The surface covered by the binder on its target, a bacterial co-chaperone DjlA N-terminal domain-containing protein, was a hydrophobic patch formed by helices and their adjoining loops, with acidic and basic side chains around its rim. The binder was a helical miniprotein of 87 residues. All structures, and every judgement of whether a mutation strengthened, weakened or maintained binding, came from computation rather than measurement.

Target sequence: MEVPMTREDQIQVCKLVAQAIFIDGQLTDNEMQMFDRLLSHFEITPPEKKIIVARNLDDDVSAMAQAIQGEDAKIEALVQLAQAISADGRTTGSERDILLRCAGAMGIPSEKLKEIVAPHMILD

Starting binder sequence: SKKEKEKLFKEFLEEFIKEIEKNGGEKISKEELEKIIKKALEEGDYGKDIKEIIRKLGKEIEKNFNSPEVKIYIKKFIFQLYILFSD

This is the structural model for those sequences.
């Protein structure tokens, strides 16, 4: 039986995805829509929204990924990262590096990462 | 709440101003930025149009700076505004 995702893990997933959005300097309609759906999915409150988007650009994504405790939350984070990275139908080297670093910090091998993200990536 | 949104807006604006000044951006007064932002948001509609307003606002703010290093901080700031003002 899978353990439900904790609120703390839900917040950490949102923080990690927000950090990925901030990295490449472009804000697209697809990124905004994807992130809004994520916040709605977890029913994030306005005070929590401030915490999530008040990120320093120098924050360490590996440390953020390590803070996620539940195995289901780790998989959810990687799926959401892949969807955020692919939101406008393209992926940069910097965005792929974030995905790889996060999976490494979570202890998820690259073979497993490929399985996790392939079915959930947005294809044009 | 309206008071909480105004407080968060002011906090995000203060953070943005500090980030721009620290990273060598051209200075614009807080009052001038606040005026530009409020004018853009007053012309907006709810829901789907907020994305267009945020995109246009980002471009308008970028006109006040020449440094490419500032673009990331502008993106962070306008994303914060998007989250704050989209319900």
């Amino acid at each position: 039986m899978e353990v439900p995702m904790t609120r703390e893990d839900q917040i950490q997933v949102c923080k990690l995805v927000a950090q990925a959005i901030f990295i490449d300097g472009q804000l697209t309609d697809n990124e905004m829509q994807m992130f809004d759906r994520l916040l709605s999915h977890f029913e994030i409150t306005p005070p929590e929204k401030k915490i999530i988007v008040a990120r320093n650009l120098d924050d360490d994504v590996s440390a953020m990924a390590q803070a996620i405790q539940g195995e289901d939350a780790k998989i959810e984070a990687l799926v959401q990262l892949a969807q955020a990275i692919s939101a406008d139908g393209r992926t940069t080297g910097s965005e792929r590096d974030i995905l790889l670093r996060c999976a490494g910090a979570m202890g998820i091998p690259s073979e497993k990462l490929k399985e996790i993200v392939a079915p959930h990536m947005i294809l044009d | 709440s309206k008071k909480e949104k105004e407080k968060l807006f002011k906090e995000f604006l203060e953070e943005f101003i500090k980030e721009i000044e620290k990273n060598g951006g051209e200075k614009i007064s807080k009052e001038e930025l606040e005026k530009i932002i409020k004018k853009a948001l007053e012309e907006g509609d709810y829901g789907k149009d907020i994305k267009e307003i945020i995109r246009k606002l980002g471009k308008e703010i970028e006109k006040n700076f020449n440094s490419p290093e500032v673009k990331i901080y502008i993106k962070k700031f306008i994303f914060q505004l998007y989250i704050l003002f989209s319900d």

In the starting model, the binder's fourth helix lay across the patch, placing F79 and I83 among the target's F22, L27, F35, L39 and V53. Its first helix met the target's K50, and its third met the target's D29, M32 and Q33. This design was the initial running best.

## Variant 1: Y82F

Against the running best, the Y82F variant tied on predicted affinity. With or without its hydroxyl, this fourth-helix ring rested on the target's M32, suggesting that the hydroxyl contributed little. The mutation was not retained.

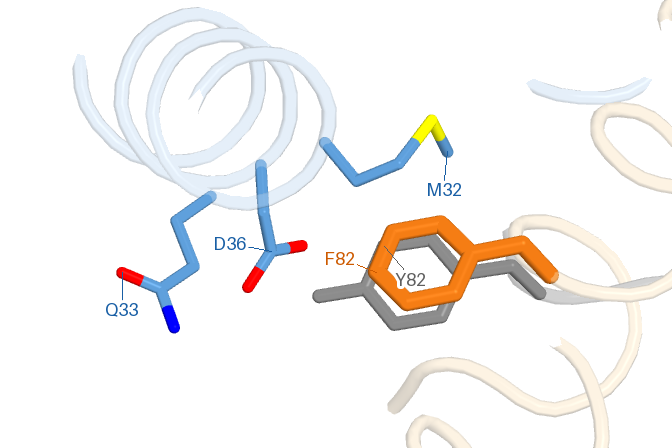
Y82F near the target's M32, Q33 and D36, with the old side chain in gray, the new one in orange and target residues in blue. Dashes in these pictures mark polar contacts in a single prediction; the description keeps to bonds found in a majority of the models.

## Variant 2: K75I and Q80N

The computed verdict on K75I with Q80N, both in the fourth helix, was unchanged binding. The binder's K75 had formed salt bridges with the target's D24 and E31 and hydrogen bonds to the backbone of I21 and Q26, whereas isoleucine made nonpolar contact with the target's F22 and L27. At binder position 80, a hydrogen bond to the target's V53 backbone gave way to one with its R55. Gains may have offset losses, and neither mutation was kept.

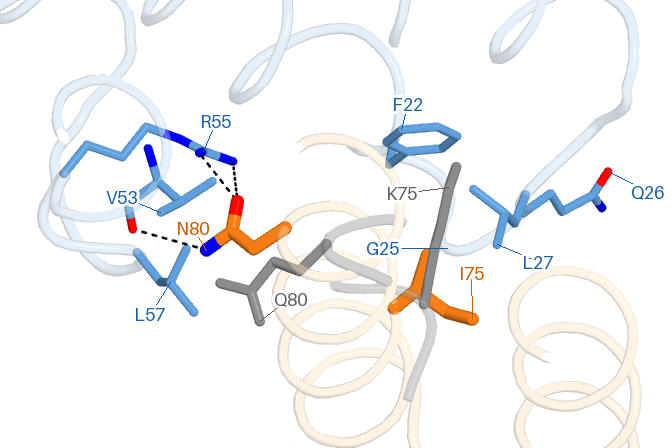
K75I and Q80N beside the target's F22, L27, V53 and R55.

## Variant 3: K76I

In the model, K76I essentially left binding as it was. Isoleucine remained against the target's F22 and reached its L57, but could not reproduce the lysine's hydrogen bond to the target's R55 backbone. The exchange appeared even, and the starting design stood.

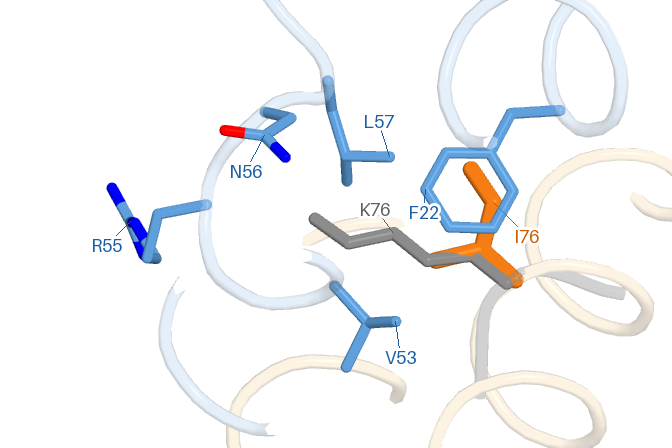
K76I beside the target's F22, R55 and L57.

## Variant 4: F79L

F79L was predicted to leave complex formation unaffected. At the centre of the patch, leucine touched the target's F22, L27, F35 and V53 just as phenylalanine had, so a smaller hydrophobic side chain seemed sufficient in this setting. It was not adopted here.

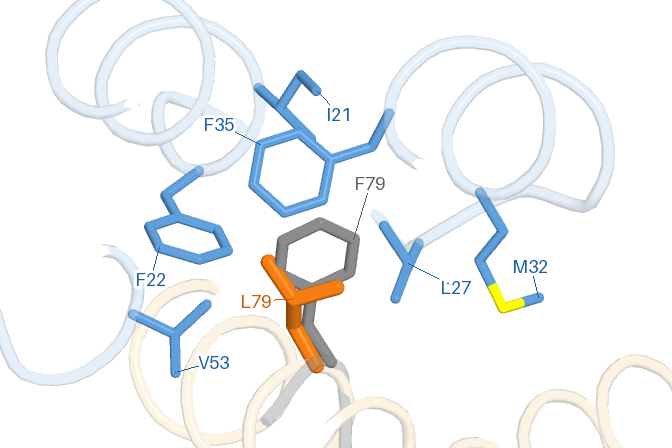
F79L among the target's F22, L27, F35 and V53.

## Variant 5: K76D

K76D was likely neutral for predicted binding. Aspartate replaced the hydrogen bond to the target's R55 backbone with a salt bridge to that residue, and contacted the target's F22 and L57. Since basic, hydrophobic and acidic residues had fared alike, binder position 76 appeared permissive. The running best was unchanged.

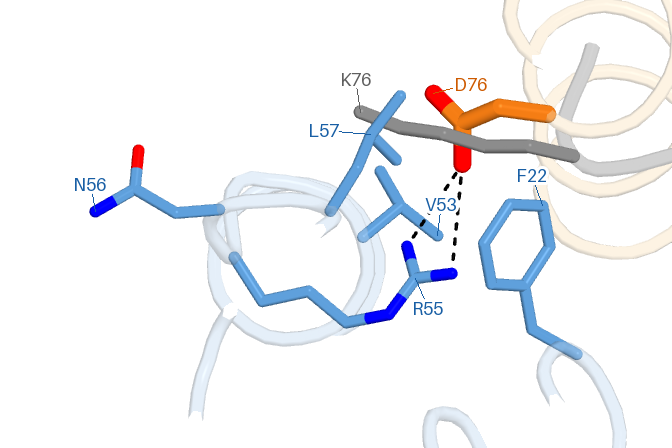
K76D beside the target's F22, R55 and L57.

## Variant 6: I83V

Against the running best, the I83V variant won on predicted affinity. Valine stayed against the target's F35, K49 and V53 but fell short of L39. Meanwhile, the binder's F79 reached the target's A18, its S86 backbone hydrogen-bonded to K49, and its E4 met P47, although its K75 lost the target's I21 and E31. The shorter side chain may have let the fourth helix settle more favorably. I83V was carried forward.

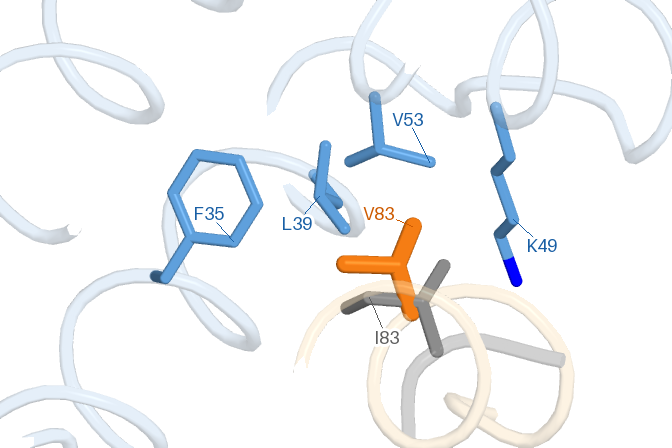
I83V among the target's F35, L39, K49 and V53.

## Variant 7: G58Q and Y82F

The computed verdict on G58Q with Y82F was improved binding. Neither glycine nor glutamine at binder position 58 touched the target steadily, and the ring at 82 remained on the target's M32. The binder's R55, however, gained a hydrogen bond to the target's L27 backbone. Glutamine favors helical structure more than glycine and may have steadied the third helix. Y82F had been neutral alone, but in a different background, so the credit could not be assigned. Both mutations entered the running best.

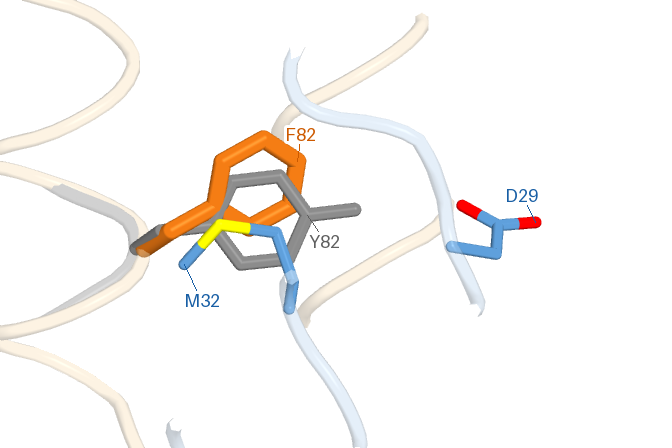
Y82F near the target's D29 and M32.

## Variant 8: L8I

In the model, L8I boosted binding. Both isomers lay against the target's P46 and K50, so the contacts of this first-helix position did not explain the gain. A subtle change in fit was possible, as the binder's K5 now touched the target's P46 and its F79 touched V53. L8I was retained.

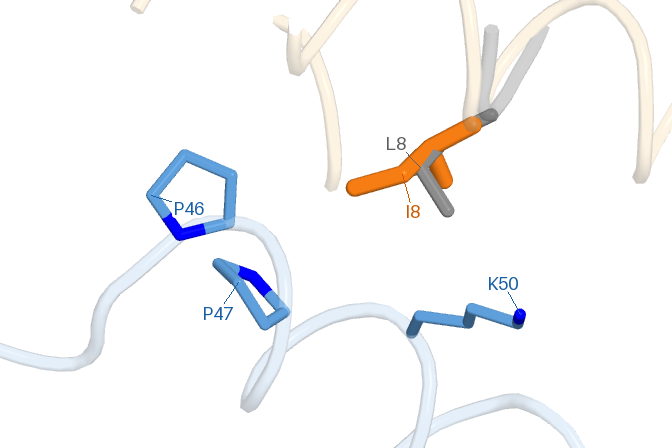
L8I beside the target's P46, P47 and K50.

## Variant 9: K5Y, E11R, F12W and S86A

Together, K5Y, E11R, F12W and S86A were predicted to disfavor complex formation strongly. In the binder's first helix, tyrosine lost the target's P46, arginine abolished the salt bridge to K50, and tryptophan kept K50 but lost V53. The binder's I8 also disengaged. In the fourth helix, alanine gave up the serine's hydrogen bonds to the target's D36 and K49. Placing a positive charge near the target's lysine was a plausible cause, though no mutation was isolated. All were discarded.

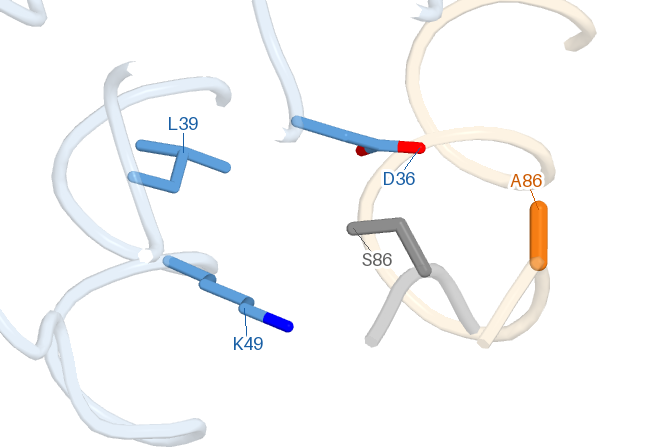
S86A near the target's D36, L39 and K49.

## Variant 10: F12L, R55L, V83T and L84W

The combination of F12L, R55L, V83T and L84W was likely a major setback for predicted binding. Leucine at binder position 12 no longer reached the target's K50 or V53. Leucine at 55 touched the target's T28, D29 and M32, but forfeited the salt bridge to D29 and the hydrogen bond to the L27 backbone. Threonine brought a hydroxyl against the target's nonpolar F35 and V53. Tryptophan gained the target's P46 and K50 while the binder's K5 and I8 lost P46, perhaps through crowding. Any of these could have contributed, and none was kept.

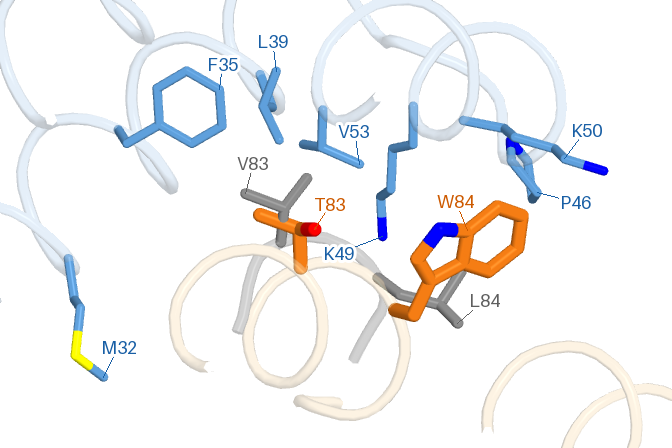
V83T and L84W near the target's F35, P46, K49, K50 and V53.

## Variant 11: E15N and E19D

Against the running best, the variant with E15N and E19D lost on predicted affinity. The binder's E15 had only grazed the target's A54, while N15 and both residues at 19 made no steady contact. The binder's R55 also lost its hydrogen bond to the target's L27 backbone. Asparagine and aspartate support helices less well than glutamate, so a less stable first helix was a possible cause. The pair was dropped.

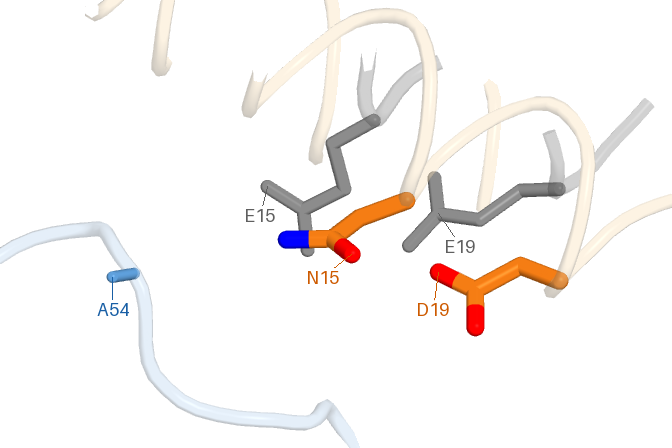
E15N and E19D, with the target's A54.

## Variant 12: E19D and I37E

The computed verdict on E19D with I37E was reduced binding. Neither binder position touched the target steadily before or after, leaving the result unexplained by contacts. Putting a charge in place of a hydrophobic residue in the second helix may have disturbed the fold. E19D was shared with the previous variant but was never tested alone. Neither mutation was retained.

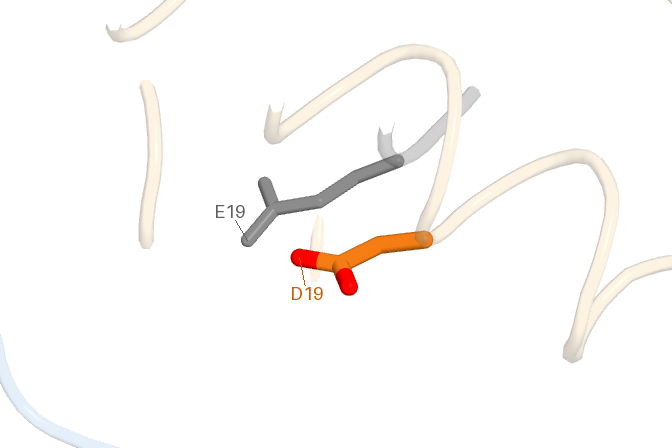
E19D, with no target residue close enough to be drawn.

## Variant 13: I8D and R55N

In the model, I8D with R55N reduced binding. Aspartate formed a salt bridge with the target's K50 but left P46, and the binder's E4, K5 and F12 also lost contacts. Asparagine hydrogen-bonded to the target's D29, but lacked the arginine's charge and no longer reached the L27 backbone. The new salt bridge apparently did not make up for these losses, and the running best stood.

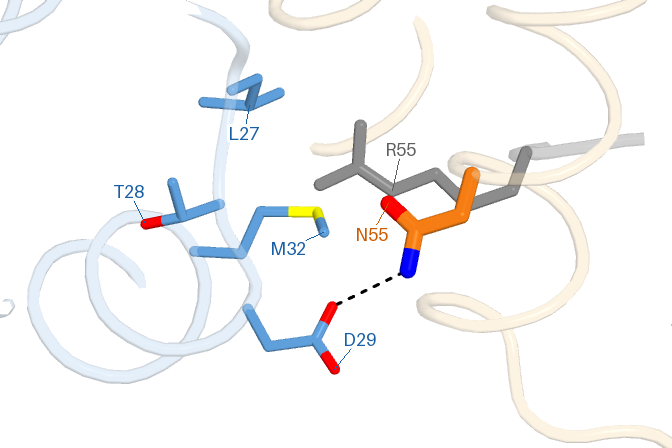
R55N beside the target's L27, T28, D29 and M32.

## Variant 14: F79L

F79L, applied to the current running best, was predicted to disfavor complex formation strongly. The binder's phenylalanine now reached the target's A18 and M32 as well as F22, L27, F35 and V53. Leucine missed A18 and M32, and the binder's K75 shifted from the target's F22 toward I21. The contrast with variant 4 suggested that the ring's value depended on its surroundings, which by now gave it more surface to cover. F79 was kept at this step.

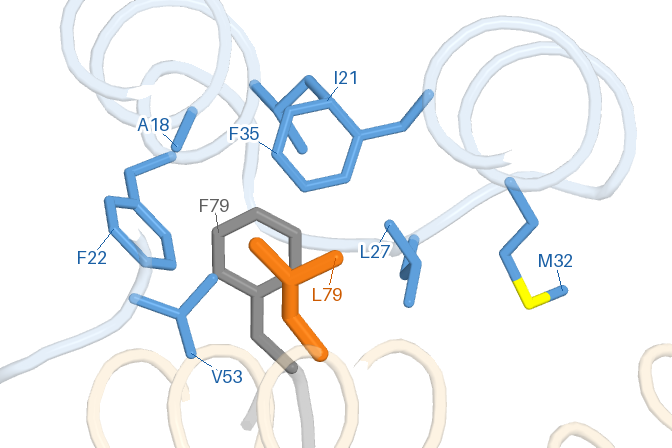
F79L among the target's A18, F22, L27, M32, F35 and V53.

## Variant 15: E14D, K76Q, F79L and S86K

The set of E14D, K76Q, F79L and S86K was likely a large step backward in predicted binding. Binder position 14 remained out of contact, and glutamine at 76 added hydrogen bonds to the target's R55 and A54 backbone. Lysine at 86 traded hydrogen bonds with the target's D36 and K49 for a salt bridge to D36. Leucine at 79 again missed the target's A18 and M32. F79L alone had been similarly costly in this background, so the other effects could not be discerned. The set was discarded.

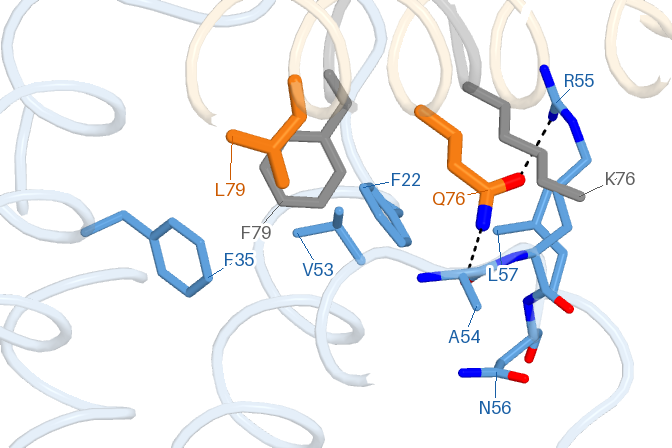
F79L and K76Q near the target's F22, F35, V53, A54, R55 and L57.

## Variant 16: K51I, I78A, F79L and S86K

Against the running best, the variant with K51I, I78A, F79L and S86K won on predicted affinity. Isoleucine at binder position 51 gave up a salt bridge to the target's D36 and lay against D29, M32 and Q33, while lysine at 86 now paired with D36. Alanine at 78 touched the target's L27, which the larger isoleucine had not done steadily. Leucine at 79 still missed the target's A18 and M32, but the binder's I54 gained M32 and its Q58 gained Q26. Closer approach of the third helix may therefore have compensated for the smaller residue at 79, although no mutation could be credited individually. All four were carried forward.

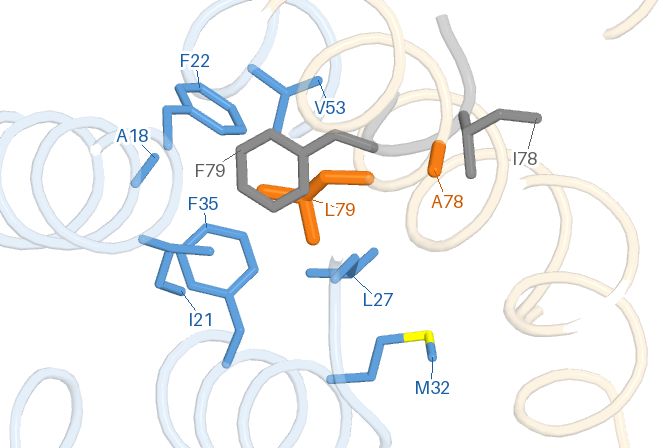
F79L and I78A among the target's A18, F22, L27, M32, F35 and V53.

## The resulting design and its target

Variant 16 was the best design overall, carrying L8I, K51I, G58Q, I78A, F79L, Y82F, I83V and S86K. Its predicted binding was far better than that of the starting design, and its interface was modelled with confidence.

Final binder sequence: SKKEKEKIFKEFLEEFIKEIEKNGGEKISKEELEKIIKKALEEGDYGKDIIEIIRKLQKEIEKNFNSPEVKIYIKKFALQLFVLFKD

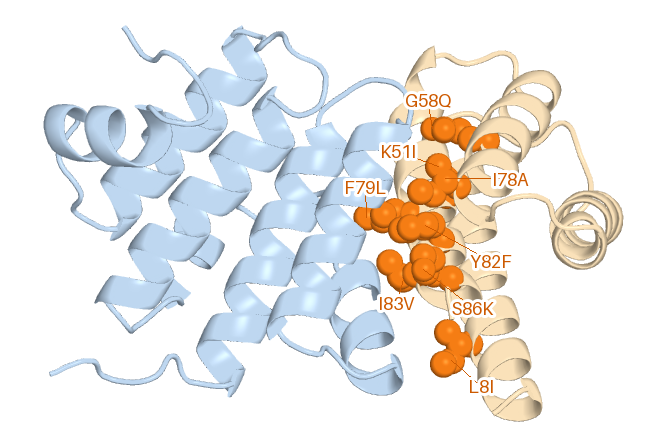
The whole final complex, with the target in pale blue, the binder in pale orange and side chains that differ from the start as orange spheres.

The predictions favored a hydrophobic centre, with binder positions 79 and 83 covering the target's F22, L27, F35 and V53. Valine was preferred to isoleucine at 83. The choice at 79 depended on context: leucine was neutral at first, costly later, and part of an improvement only alongside I51, A78 and K86. In that arrangement, the binder's I51, I54 and F82 covered the target's M32.

At the rim, the favored design matched the target's charges, pairing binder R55 with D29, K75 with E31, K86 with D36, E11 with K50 and D87 with K49. It also laid the binder's nonpolar I8 and F12 against the target's K50. Binder position 76 accepted varied chemistry, and 75 and 80 tolerated a joint replacement.

The predictions argued against shrinking F79 on its own once it spanned the target's A18 and M32. More tentatively, since these mutations came only in groups, they disfavored removing the binder's R55, reversing the charge at 11, replacing F12, placing polar residues at 8 or 83, and risking helix stability or the fold at positions away from the interface.